Substitutions in a minibinder against a bacterial cupin

The target is a bacterial cupin type-2 domain-containing protein.

Target sequence: MTGKPVINLADVPLKYIGNGKAFKARVGSFAHLIGSKGLGAMLHVVEPGEKAFPFHAHHLIHELFVILEGEGTYRFGDERFAVKAGDVCAAPTGGPEVAHQLINTGTTPLKYLGISNIAETEVVEYPDSKKFAVMSRFDWANPGGGGVRFVGRAETSLNYYDGEDT

Starting binder sequence: GSMTDAELQAFIVDKILDYVDFADEAEENGEADEESLEEYLNEMAEEVMEAAEENGYSPEQAEQQFYFLLHIAMHYGGPATDDMRRSRQ

Backbone model:
């Protein structure tokens, strides 16, 4: 925490995230650095041809993206929109019809700000890979303390009473 | 070795923190390079997979948990770094 309610984005520490293939970005969460609560905020820097996250939809977390530098493509549902510095993209909650993704289809770095609310539990759908994730709040100070963390597909579902005979 | 599920989760968080510390140091020193950061992240994931395999857990599932928890820490979690350091103690 900086002790001040103000930070310049140039001072936000960035970290690499990705899978070593099509998903590469440098990202930096900063809301906590300036004492912001209730809203998440993340700076993204994505090189040409890359993308930070899979095409996805949140059930509980609303997002806005503010394009700061560069150009790219915003996927939203079945549509694609060209975006450039100054554009703002909405990511409302829902299913596949509001799934979204920013892709750097330009020739220079795509820099954008993601702002969201916060949820203690979430369901995320990934229409491109036909999977979903469920998560509950994770206790980073006591990682063995439990919680729900799951990524899967519907065909792996169990019978409701599986394991319940005792 | 012989890890419990809780100990494996703590090991996974420890490797996430190792990556976070490496990335923070690289940025502070002006040495942040996307290739080096990617390589180090892959090494941490590999250490998780190796630990899982050596202890009778699925290395594939452990890798999935590593990336999932990393994603949560980077995108949805609160001020996780200080909490991660406490888990290391």
């Amino acid at each position: 925490m900086t002790g001040k309610p103000v930070i310049n984005l140039a001072d936000v520490p960035l970290k690499y995230i990705g899978n070593g293939k099509a998903f590469k970005a440098r990202v930096g969460s900063f809301a906590h650095l300036i004492g912001s609560k209730g809203l998440g905020a993340m700076l993204h820097v994505v090189e040409p041809g890359e993308k930070a996250f899979p095409f996805h939809a949140h059930h509980l977390i609303h997002e806005l993206f503010v394009i700061l530098e560069g150009e790219g493509t915003y996927r939203f549902g079945d549509e694609r929109f060209a975006v450039k510095a100054g554009d703002v993209c909405a990511a409302p909650t829902g299913g596949p019809e509001v799934a979204h993704q920013l892709i750097n289809t330009g020739t220079t770095p795509l820099k954008y700000l993601g702002i969201s609310n916060i949820a203690e539990t979430e369901v995320v759908e990934y229409p491109d890979s036909k999977k979903f994730a469920v998560m509950s709040r994770f206790d980073w100070a006591n990682p063995g303390g439990g919680g729900v963390r799951f990524v899967g597909r519907a065909e792996t579902s169990l019978n409701y009473y599986d394991g319940e005979d005792t | 070795g012989s890890m419990t599920d809780a100990e494996l989760q703590a090991f996974i968080v420890d490797k996430i923190l190792d990556y976070v510390d490496f990335a923070d140091e690289a940025e502070e020193n002006g040495e942040a390079d996307e290739e080096s950061l990617e390589e180090y992240l892959n090494e941490m994931a590999e250490e998780v997979m190796e630990a899982a395999e050596e202890n009778g857990y699925s290395p594939e599932q452990a890798e999935q948990q590593f990336y999932f928890l990393l994603h949560i820490a980077m995108h949805y979690g609160g001020p996780a770094t200080d909490d991660m350091r406490r888990s290391r103690q």

All structures and outcomes here are predictions, and none rests on a binding measurement.

What does D83V, in the binder's fourth helix, do to the starting design? Predicted binding is about the same, so the parent sequence stays. Valine lies against the target's Trp140 and Ala141 just as aspartate did, suggesting that these contacts do not need a charge.

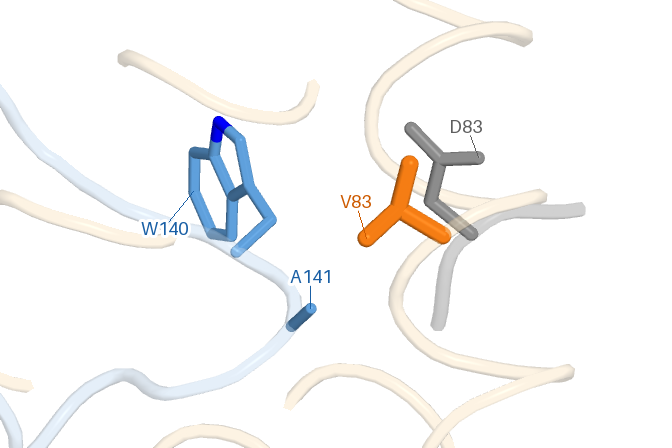
D83V beside target Trp140 and Ala141, with the old side chain in gray, the new one in orange and target residues in blue. Throughout, dashed lines are the polar contacts of just the one model drawn; some don't hold up in repeat predictions, and the text doesn't count them.

How does A23L, in the first helix, fare? This mutant is a far poorer predicted binder and is dropped. Binder Ala23 rests against target Lys15, whereas with leucine the complex cannot be modelled reliably. The larger side chain may not fit.

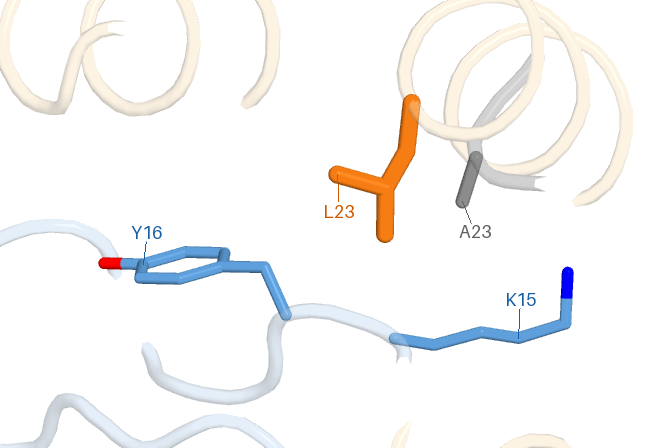
A23L with target Lys15 and Tyr16.

What follows from Y76Q, in the third helix? It gives a better predicted binder, which becomes the parent sequence. Tyrosine hydrogen-bonded to target His58 and touched Ile61; glutamine instead hydrogen-bonds to target Trp140. A polar link to this ring, already surrounded by binder side chains, may be worth more than the contacts given up.

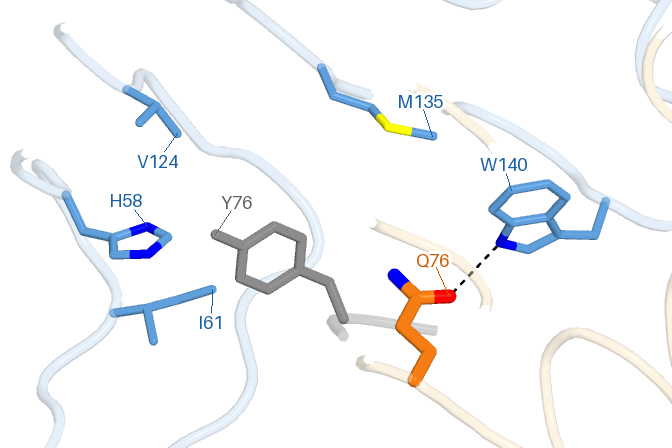
Y76Q with target His58, Ile61 and Trp140.

What happens with L37E+D83A, in the second and fourth helices? The result is a far better predicted binder, and both substitutions are carried forward. Leucine only touched target Tyr16, while glutamate hydrogen-bonds to its backbone. Alanine keeps the contact with target Trp140 and removes a negative charge near target Asp139. Either change could help, but neither is tested alone.

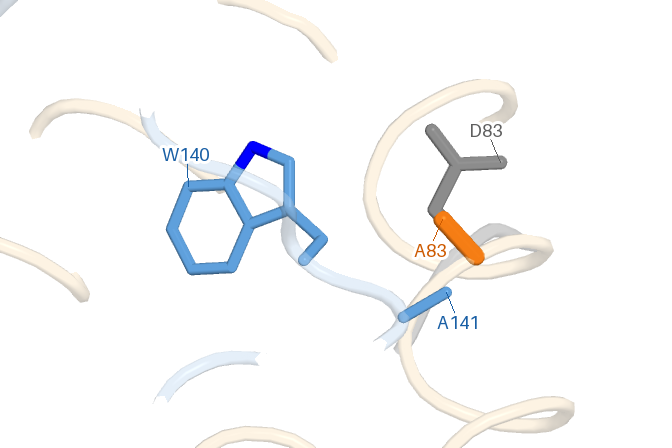
D83A with target Trp140 and Ala141.

Does H75E, in the third helix, make a difference? Predicted binding hardly moves, and the parent sequence stands. Glutamate loses histidine's contact with target Met42 but keeps the hydrogen bond to target Ser29, which comes from the binder's backbone.

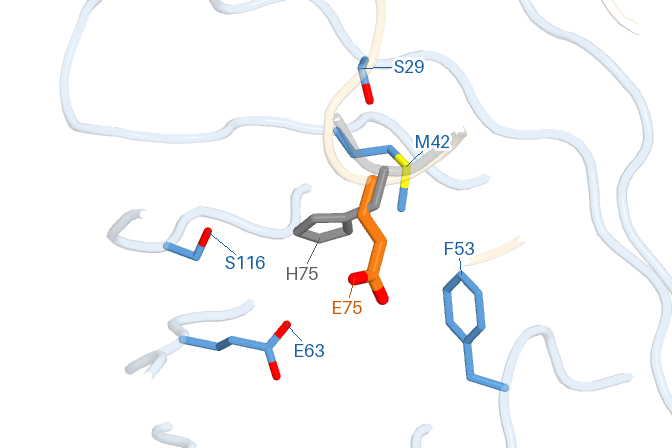
H75E with target Ser29, Met42 and Phe53.

What about I72M, on the same helix? It is an equivalent predicted binder and is not adopted. Methionine, also hydrophobic, meets target Met135 and Trp140 as isoleucine does. Elsewhere, target Arg149 trades a hydrogen bond with binder Gln65 for a salt bridge with binder Asp5.

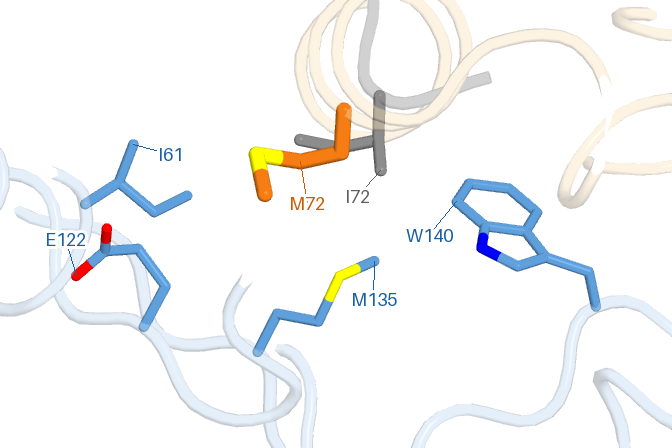
I72M with target Met135 and Trp140.

How does the nearby M74Y compare with the parent sequence? It makes a poorer predicted binder, so methionine stays. Tyrosine keeps the contacts with target Lys15, Ile17 and Ser29, reaches Val27 and hydrogen-bonds to the backbone of Tyr16. However, binder His75 loses its backbone bond to target Ser29, so the rigid ring may gain its contacts at a neighbor's expense.

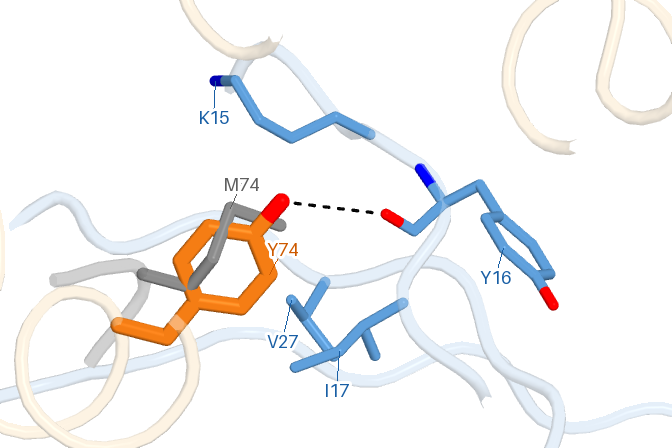
M74Y with target Lys15, Tyr16, Ile17 and Val27.

What is the effect of L69I, also in the third helix? A poorer predicted binder results, and leucine is retained. Leucine reaches target Phe138, Trp140 and Arg149, but isoleucine reaches only Trp140. The two are the same size, so branching closer to the backbone probably spoils the fit.

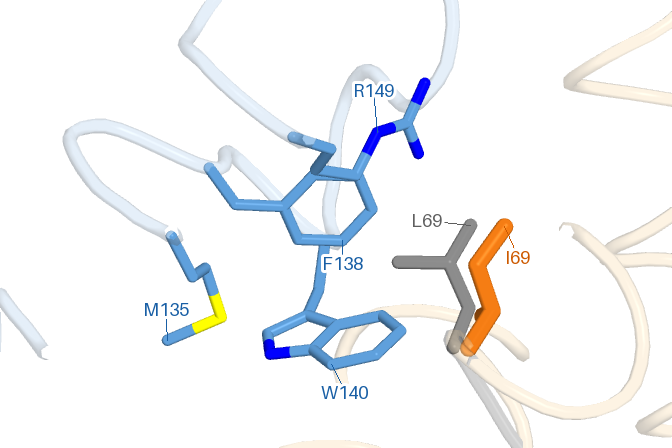
L69I with target Phe138, Trp140 and Arg149.

What does reversing a charge in the first helix with E27K do? It leaves predicted binding essentially level and is not kept. Both side chains touch target Pro13, an uncharged partner that presumably has little preference between them.

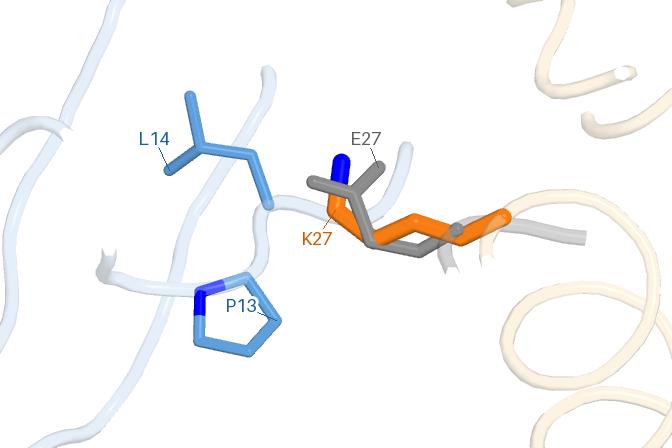
E27K with target Pro13 and Leu14.

How does H75M turn out? The mutant is neither a better nor a poorer predicted binder, and histidine remains. Methionine preserves both the backbone bond to target Ser29 and the contact with target Met42. Together with H75E, this suggests that the side chain here matters little.

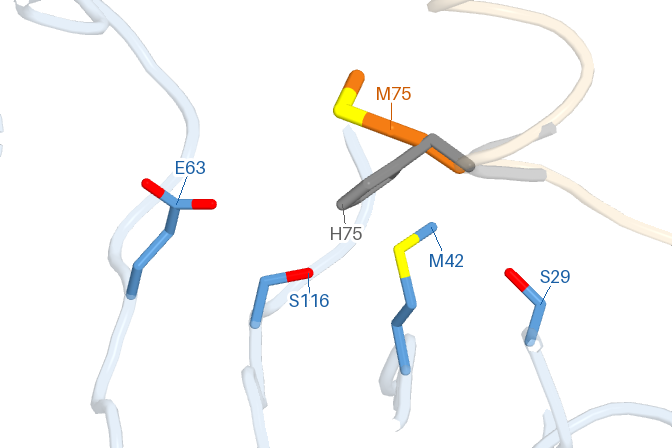
H75M with target Ser29 and Met42.

What comes of L41G, in the second helix? It is a much poorer predicted binder and is set aside. Leucine presses against target Tyr16, while glycine makes no lasting contact. Binder Glu38 also leaves that tyrosine, although Glu37 now touches it. Lost hydrophobic contact and a more flexible helix are both plausible causes.

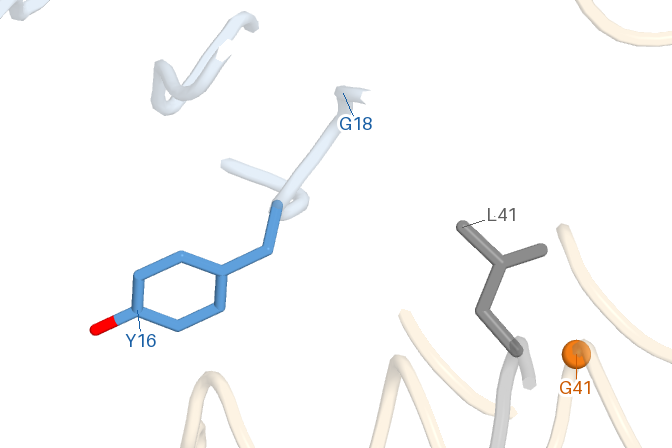
L41G with target Tyr16 and Gly18.

What does H71P do in the third helix? This mutant is a better predicted binder and takes over as the parent sequence. Histidine lay against target Phe53; proline instead meets target Ile17, as does binder Leu70 now. Proline often disrupts helices, but here the added nonpolar contact seems to outweigh any such cost.

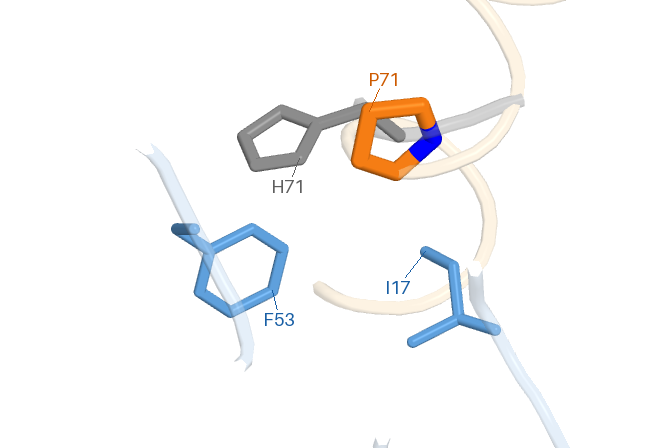
H71P with target Ile17 and Phe53.

How does L70F fare next door? Phenylalanine makes a far poorer predicted binder, so leucine stays. Where leucine sits against target Ile17, the ring only grazes Ile17 and Gly18, and binder Gln9 and Phe68 lose contacts too. An awkward fit here may shift the wider interface.

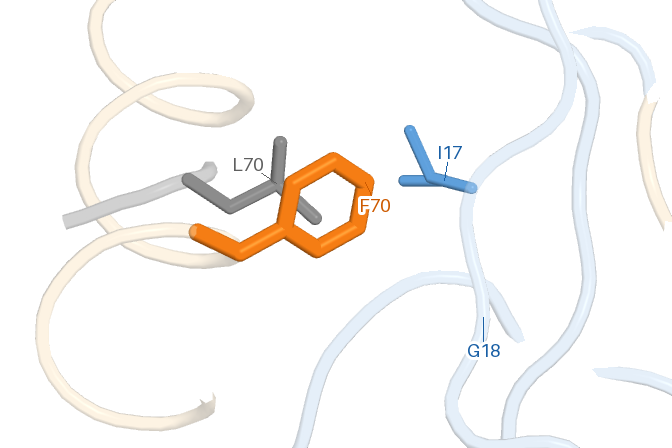
L70F with target Ile17 and Gly18.

What happens with F68R, on the same helix? The mutant is a poorer predicted binder and is discarded. Phenylalanine covers target Ala133, Met135, Arg149 and Val151. Arginine loses the first two and brings a positive charge close to Arg149, probably adding repulsion to the loss of hydrophobic contact.

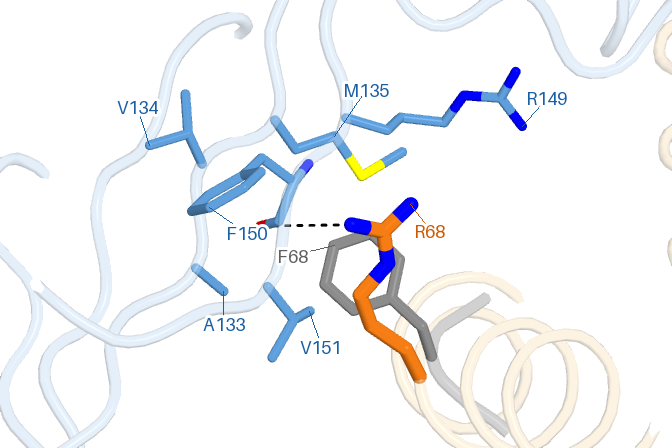
F68R with target Ala133, Met135, Arg149 and Val151.

What is the effect of Y19G, in the first helix? It yields a far poorer predicted binder, and tyrosine is kept. Binder Tyr19 hydrogen-bonds to the backbone of target Tyr16; with glycine, no dependable binding arrangement emerges. The missing bond, a loosened helix or both could be responsible.

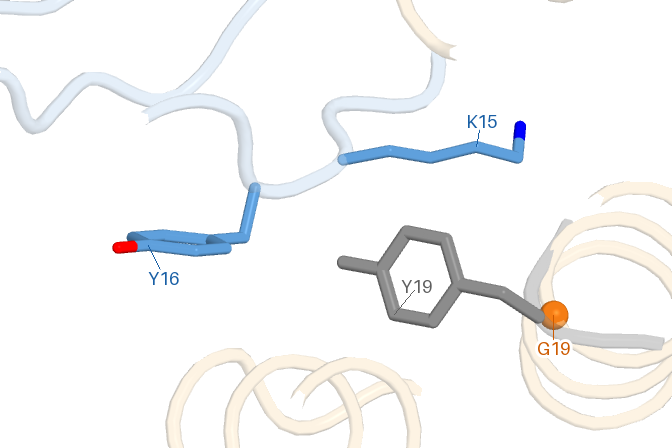
Y19G with target Lys15 and Tyr16.

How does A23I compare with the parent sequence? It is a much poorer predicted binder, so alanine remains. Isoleucine still touches target Lys15, and binder Tyr19 gains a contact with target Tyr16, so the contacts do not explain the drop. Taken with A23L, it suggests little tolerance for bulk here.

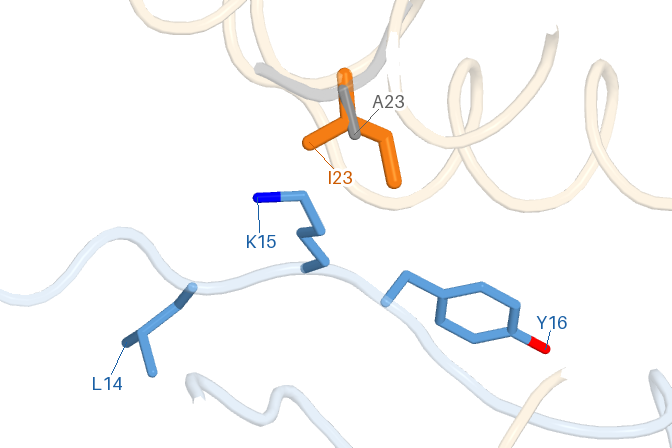
A23I with target Leu14, Lys15 and Tyr16.

The best design overall carries L37E+H71P+Y76Q+D83A and is a far better predicted binder than the starting design.

Final binder sequence: GSMTDAELQAFIVDKILDYVDFADEAEENGEADEESEEEYLNEMAEEVMEAAEENGYSPEQAEQQFYFLLPIAMHQGGPATDAMRRSRQ

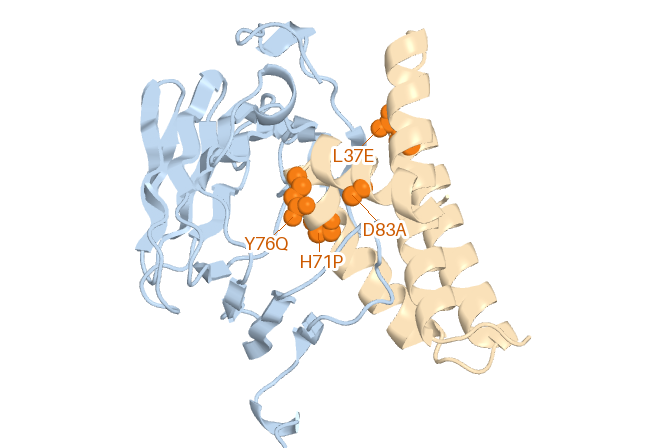
The final complex, with the target in pale blue, the binder in pale orange and side chains that differ from the start as orange spheres.

The predictions favor a binder that grips two regions of this target. Along the target strand from Lys15 to Ile17, they favor side chains that hydrogen-bond to the backbone, as binder Tyr19 and Glu37 do, although Glu37 is tested only together with Ala83. Nonpolar binder residues complete this patch: Leu41 against the target's Tyr16, and Leu70, Pro71 and Met74 around its Ile17. A small alanine suits binder position 23, beside target Lys15.

Around target Met135, Trp140 and Arg149, the predictions favor a hydrophobic binder face with an aromatic ring at position 68, leucine at 69, and isoleucine or methionine at 72. Binder Gln76 adds a hydrogen bond to the tryptophan, and the uncharged Ala83 rests against it. Binder positions 27 and 75 tolerate the substitutions tried.

The changes to avoid in the binder, by these predictions, are bulk at position 23, glycine at 19 or 41, aromatic rings at 70 or 74, branching near the backbone at 69, and a positive charge at 68 next to the target's Arg149.